# Fitting a helical minibinder to a polyketide cyclase

How can one small protein cover both oily and charged surface? This site, on a polyketide cyclase from Actinomycetes, places a largely hydrophobic helical stretch beside strands that carry arginines. Burying nonpolar groups releases ordered water, while polar groups that lose their water need new partners. All structures and binding outcomes here are computational predictions, not measurements.

Target sequence: MIEVQREVITSADPRSAFDYLADFTTTEQWDAGSIRTVRIRGNGDIGTHYANSAKFAGRTRDVDYEVIALTPGSSIELRGSTSALMAHDIITVEPHPSGSAVTYRVEFTFRGWLRYAEPILRRTMSNRADHSAAGLRRELARLQA

Starting binder, 73 residues: DLEEEFRLYYDLLRDFYAQTPPGRFGPALRRLYESLIRQLRRRLRRGSSDPREVDRFLRDFRSFIRRFFRNQQ

Co-folded model of the target and the binder:
């Protein structure tokens, strides 16, 4: 399993930051490599599904994400899966003296013998996480309290 | 799905090589990379699941990873 996590401090208030990020379609704006994210079922609650198309390792890949946990105003968790791997995305928003502390964490679980590629995957995921954090910082700065 | 796993290996390895500065690959390591790519292309083209070929690929792949990251100290 590979884990990547980044924290972004933003002046946006926790309610505004959470409401923006809880709408997973916004990954088109901030998440590295994401080309398109559309809600295909549900209203944002647990059981909601998103179709995500994203560039990964030089190839566009489609991933189905399901909302598997939700604490309104605080956190949302999604499970993305393909035949080869599963991703567990965790977004948490907490109050901070400067506004909000936003944490984006992704855990990757690999099927079969893909685990031997973990050193390469860690580098790829770490680079993507840096770009996603930059995107988060940029988009959250546009939210004015 | 073994075909999806091979395809992911192929994409990851090519992307890794393309994003790594050329000086990080000595001649032997470059030849091992090229051998891995040829093995992956053959399997993706044929759709074969011969266990012995898969084992050879995994051994060569682990050797490539070990040698590359040992030199990254």
């Amino acid at each position: 399993m590979i884990e990547v996590q980044r924290e972004v401090i933003t002046s946006a208030d926790p309610r505004s930051a959470f409401d923006y990020l809880a709408d997973f379609t916004t990954t088109e704006q901030w998440d590295a490599g994401s080309i398109r994210t559309v809600r295909i079922r549900g209203n944002g609650d647990i059981g909601t599904h998103y179709a995500n198309s994203a560039k990964f390792a030089g190839r566009t890949r489609d991933v189905d994400y399901e909302v598997i946990a939700l604490t309104p105003g605080s956190s949302i968790e999604l499970r993305g899966s393909t035949s080869a791997l599963m991703a567990h995305d965790i977004i948490t928003v907490e109050p901070h003296p400067s506004g909000s502390a936003v944490t984006y964490r992704v855990e990757f679980t690999f099927r079969g013998w893909l685990r031997y590629a973990e050193p390469i995957l860690r580098r790829t995921m770490s680079n993507r996480a840096d770009h996603s954090a930059a995107g988060l910082r940029r988009e959250l700065a546009r939210l004015q309290a | 799905d073994l075909e999806e796993e091979f395809r992911l290996y192929y994409d990851l390895l090519r992307d890794f090589y393309a994003q790594t500065p050329p000086g990080r690959f000595g001649p032997a390591l470059r030849r091992l990379y090229e051998s891995l790519i040829r093995q992956l292309r053959r399997r993706l083209r044929r759709g074969s699941s011969d266990p012995r070929e898969v084992d050879r690929f995994l051994r060569d792949f682990r050797s490539f990873i070990r040698r590359f990251f040992r030199n990254q100290q």

The binder meets the target mainly through helices 1 and 3. Each candidate changes the running best and is compared with it.

## 1. Y9A, F61R and I65L

What follows from Y9A in helix 1 together with F61R and I65L in helix 3? The calculation strongly disfavors the candidate.

In the starting binder, Y9 hydrogen-bonds to the backbone of target W113 and lies against W113, L114 and A117. Binder F61 covers target A117 and I120, and I65 meets target P119 and I120. The candidate has no reliable bound structure. Removing two rings and bringing a charge to nonpolar surface are plausible causes, but their effects cannot be separated.

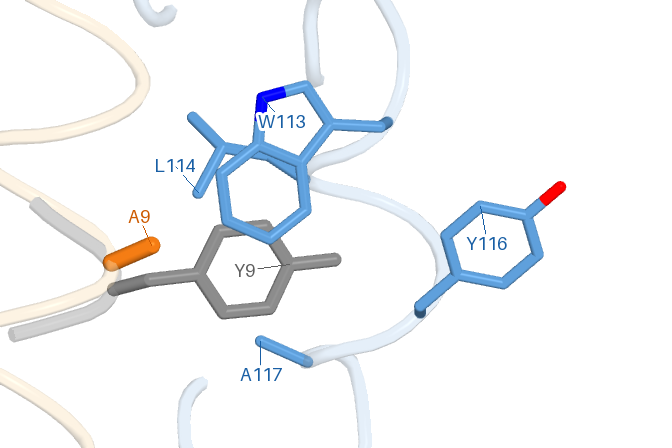
Y9A near target W113, L114, Y116 and A117, with the old side chain gray, the new one orange and target residues blue. The close-ups each come from a single predicted structure, whose polar contacts are dashed; the text counts only contacts that most of the models share.

## 2. E5Q and I65Q

How does the binder fare with two glutamines, E5Q in helix 1 and I65Q in helix 3? The modelled interface improves, and this becomes the running best.

Binder E5 hydrogen-bonds to target W113 and touches W113 and L114; Q5 bonds to the W113 backbone. Q65 keeps isoleucine's contacts with target P119 and I120, adds A117, and hydrogen-bonds to the backbone of Y116 and I120. Binder L12, F64 and F69 also gain contact with target I120, though L12 leaves target F56 and A57. Glutamine may suit this surface because it can both pack and satisfy backbone groups. Neither change is tested alone.

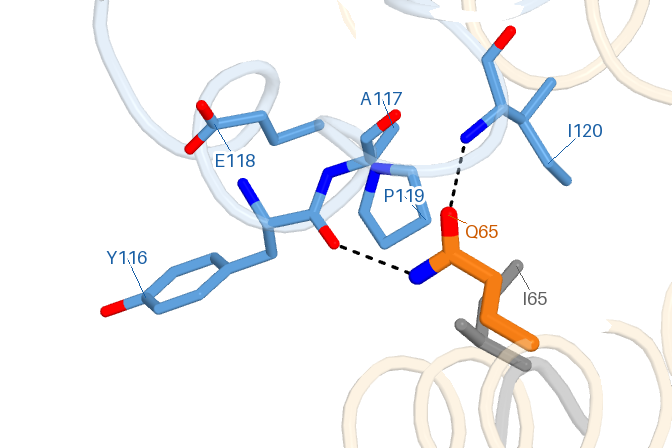
I65Q beside target Y116, A117, P119 and I120.

## 3. R7E and D15R

What if two charges in helix 1 are reversed, through R7E and D15R? The result is inferior by the score.

Binder R7 only grazes target R59, and E7 stays at the fringe of target R59 and R61. D15 rests on target A57, whereas R15 finds no lasting partner. That loss may matter, despite a new contact between binder L8 and target R61.

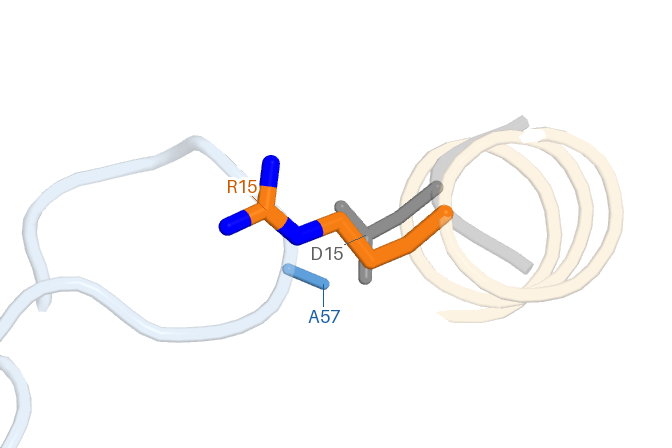
D15R shown with target A57.

## 4. L12I

Does L12I, an exchange of isomers in helix 1, make a difference? The calculation rates the two about equally, so leucine stays.

Binder L12 contacts target I120 and L121; I12 contacts target F56 and L121. A hydrophobe of the same size apparently trades one nonpolar neighbor for another at little cost.

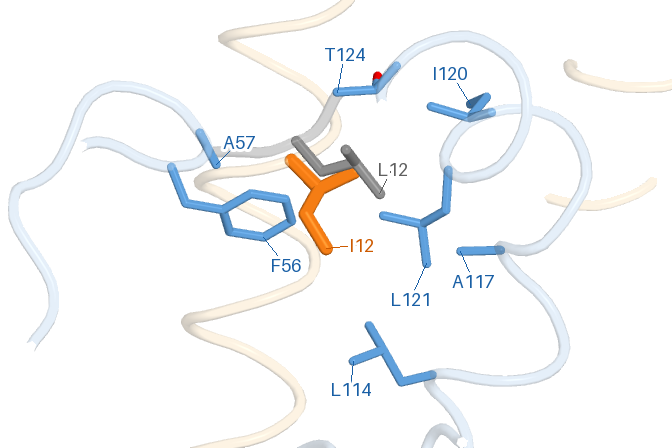
L12I among target F56, A57, I120 and L121.

## 5. L2Q, D15Y and F69Q

How do L2Q and D15Y in helix 1 combine with F69Q in helix 3? The modelled interface deteriorates sharply.

Binder Q2 still touches target W113, and Y15 still touches target A57. F69 spans target P119, I120 and R123, but Q69 keeps only P119, adding a bond to its backbone. Among other shifts, binder L12 moves off target I120 and F16 loses target R123. Thinner coverage of this patch is a reasonable suspect, although all three changes could contribute.

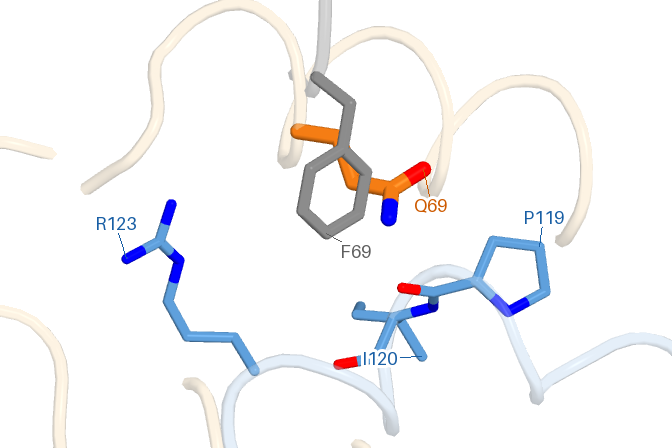
F69Q beside target P119, I120 and R123.

## 6. E4D

What comes of shortening an acid early in helix 1 with E4D? The modelled interface is essentially unchanged, and E4 remains.

Both side chains merely brush target S83. With the charge preserved and so little contact, one methylene probably matters little.

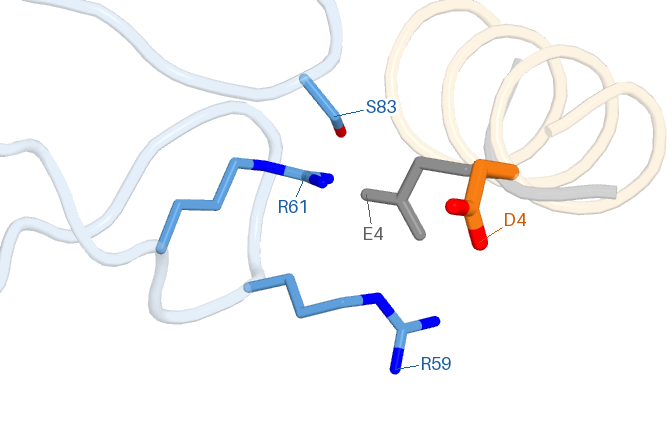
E4D near target R59, R61 and S83.

## 7. L12R

How does helix 1 respond to L12R? This candidate is far inferior by the score.

Leucine's contacts with target I120 and L121 give way to a complex that cannot be modelled with confidence. Since isoleucine is tolerated here, the likely difficulty is fitting a long, charged side chain among nonpolar neighbors.

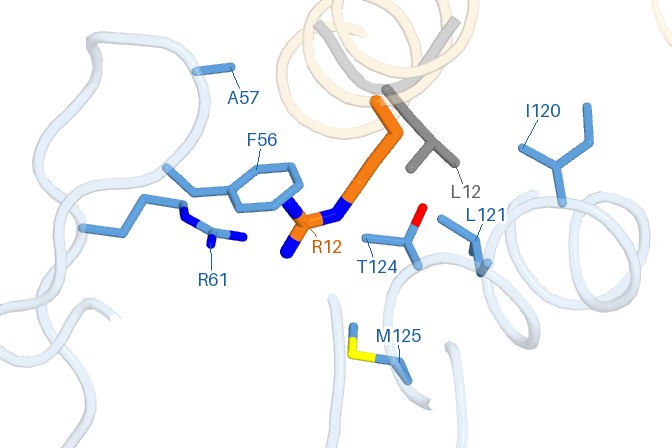
L12R with target F56, A57, I120 and L121.

## 8. D15Q and V54A

What is the effect of D15Q in helix 1 with V54A in helix 3? The pair is disfavored by the calculation.

Binder Q15 keeps the contact with target A57, and A54 keeps that with target W113. One loses a charge and the other some bulk, but the contacts do not explain the decline.

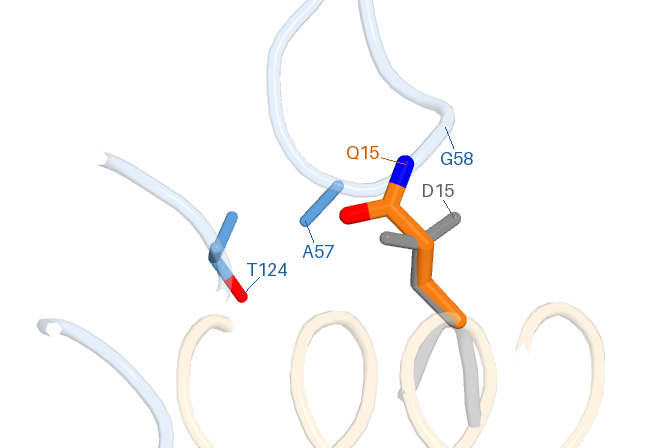
D15Q near target A57, G58 and T124.

## 9. L2V, L58F and F61L

Suppose L2V in helix 1 accompanies L58F and F61L in helix 3: how does the candidate compare? It is superior by the score and becomes the running best, retaining both glutamines.

Binder V2 and F58 keep their predecessors' partners, target W113 for both and Y116 for F58. Binder F61 lies on target A117 and I120, while L61 only skims Y116 and I120. Binder Y9 gains a second backbone hydrogen bond, to target A117. Moving the ring from binder position 61 to 58 may fit the target's aromatics better and let Y9 settle, but no change is isolated.

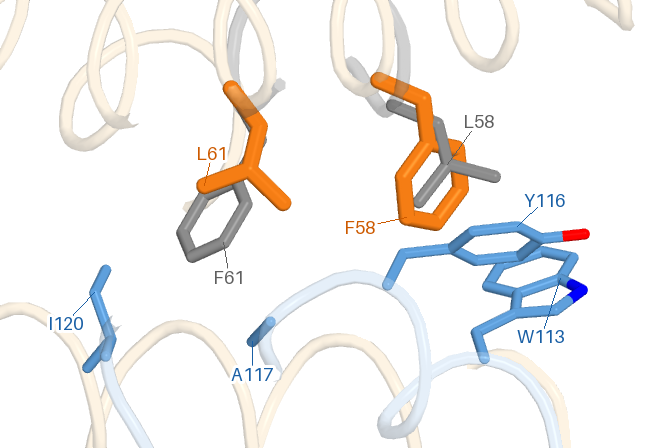
L58F and F61L against target W113, Y116, A117 and I120.

## 10. F6V, L8V and F58L

What happens with three smaller hydrophobes, F6V and L8V in helix 1 and F58L in helix 3? The modelled interface deteriorates.

Binder V6 still meets target W113, and V8 reaches target L114, where L8 only brushes target R61 and A84. L58 keeps target Y116 but loses W113, as does binder V2. Binder R43 and F57 move onto W113, and E4 pairs with target R61, without rescuing the candidate. The tryptophan may be better served by the two phenylalanines.

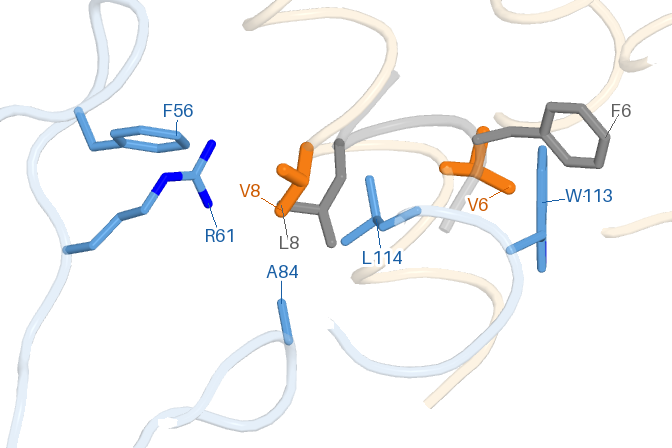
L8V and F6V near target R61, A84, W113 and L114.

## 11. F58K, L61F and F64M

How does helix 3 take F58K, L61F and F64M together? The calculation disfavors them by a wide margin.

Binder K58 still lies on target W113 and Y116, and F61 regains its hold on target A117 and I120. M64, unlike F64, hardly reaches target I120, and V2 loses target W113. Lysine may cover the aromatic pair poorly, and the lost ring at 64 may add to the cost.

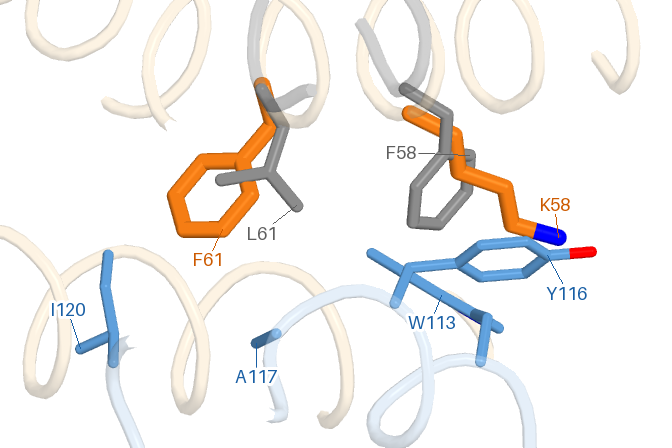
F58K and L61F beside target W113, Y116, A117 and I120.

## 12. L12A and F64L

Where do L12A in helix 1 and F64L in helix 3 leave the design? It ends up much inferior by the score.

In the running best, L12 contacts target A57, I120 and L121, and F64 contacts target I120. Both replacements barely reach those partners. New polar links, from binder E4 to target R61 and binder T20 to target R123, apparently cannot offset the lost nonpolar packing.

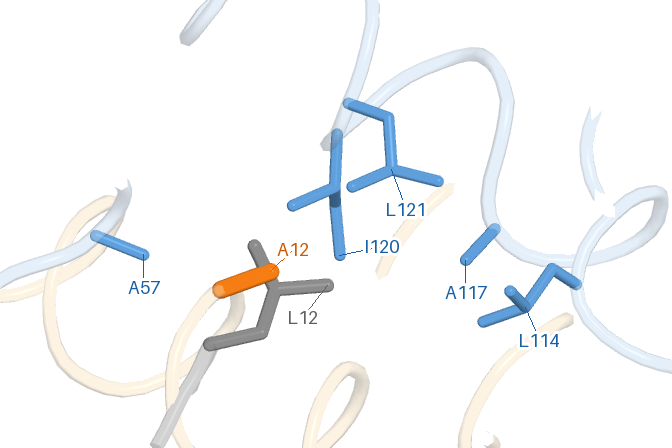
L12A among target A57, I120 and L121.

## 13. D11R

What does a lone charge reversal in helix 1, D11R, do? The calculation disfavors it.

Binder D11 forms salt bridges with target R59 and R61. R11 still touches target A57 and R59, but loses both bridges and puts positive charge near R59. Although binder E4 picks up target R61, replacing attraction with repulsion probably explains the outcome.

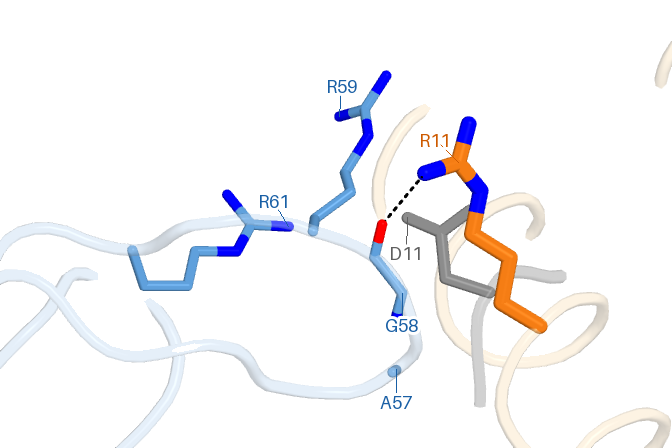
D11R near target A57, R59 and R61.

## 14. L12K, D15L and R43Q

How do L12K and D15L in helix 1 fare with R43Q in helix 2? The modelled interface deteriorates severely.

Beforehand, binder L12 meets target A57, I120 and L121, D15 meets target A57, and R43 has no stable contact. Afterwards, no dependable binding arrangement emerges. The resemblance to L12R suggests that charge at position 12 is responsible, though the other changes cannot be cleared.

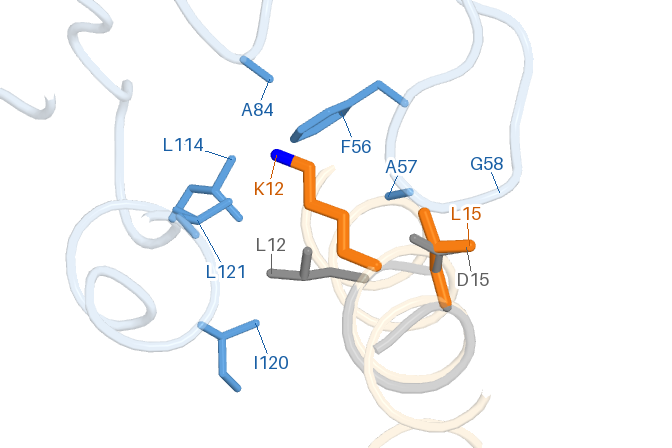
L12K and D15L, laid onto the earlier design's pose, near target F56, A57, I120 and L121.

## 15. Y9F and D11Q

What results from Y9F and D11Q, both in helix 1? The candidate is inferior by the score.

Binder F9 preserves the packing on target W113, L114 and A117 but, lacking a hydroxyl, loses both backbone hydrogen bonds. Q11 touches target A57 and G58 and forms no salt bridges. Either loss could account for the decline, even though binder E4 gains a bridge to target R61.

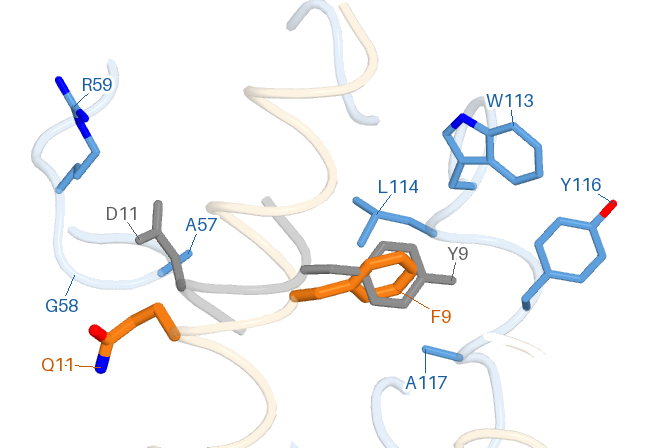
Y9F and D11Q with target A57, R59, W113, L114 and A117.

## 16. L8E

How does an acid in place of a hydrophobe, L8E in helix 1, compare? The calculation favors it, and it becomes the running best.

Binder L8 makes only glancing contact with target R61 and A84. E8 lies against target R59 and L114 and forms salt bridges with both R59 and R61. Binder D11 gives up R61 but keeps R59, which E4 also joins. The gain plausibly comes from turning an underused position into a partner for both arginines.

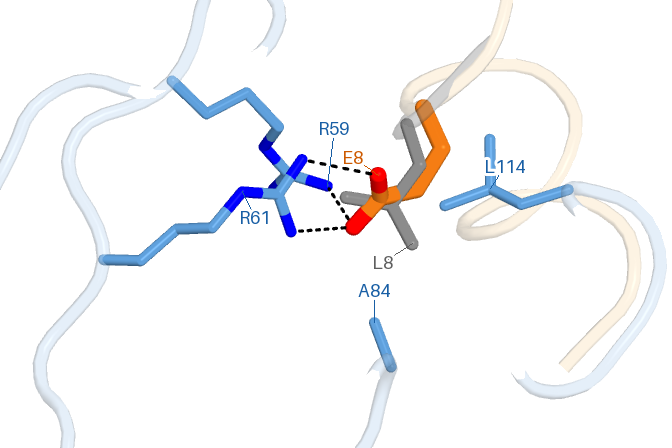
L8E among target R59, R61, A84 and L114.

## What this target wants

The best design overall is candidate 16, carrying L2V, E5Q, L8E, L58F, F61L and I65Q. It is far superior to the start by the score, and its interface is predicted with confidence.

Final binder: DVEEQFREYYDLLRDFYAQTPPGRFGPALRRLYESLIRQLRRRLRRGSSDPREVDRFFRDLRSFQRRFFRNQQ

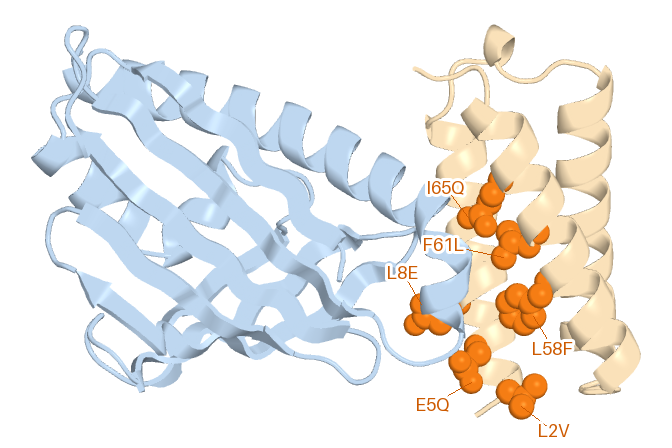
The whole final complex, with the target pale blue, the binder pale orange and side chains that differ from the start as orange spheres.

The predictions favor acids at binder positions 8 and 11, facing target R59 and R61, and a leucine-sized hydrophobe at 12, against target I120 and L121. These preferences have the support of single changes.

Evidence from combined changes is less direct. It favors phenylalanines at binder positions 6 and 58 around target W113, and at 64 and 69 around target I120, with leucine acceptable at 61. It also favors binder Y9, Q5 and Q65, which pack while hydrogen-bonding to the target backbone. Every candidate replacing binder D15 does worse, though always with other changes present.

The predictions argue against positive charge at binder positions 11 and 12, and more tentatively against shrinking the side chains that cover target W113 and I120 or removing the hydroxyl of binder Y9.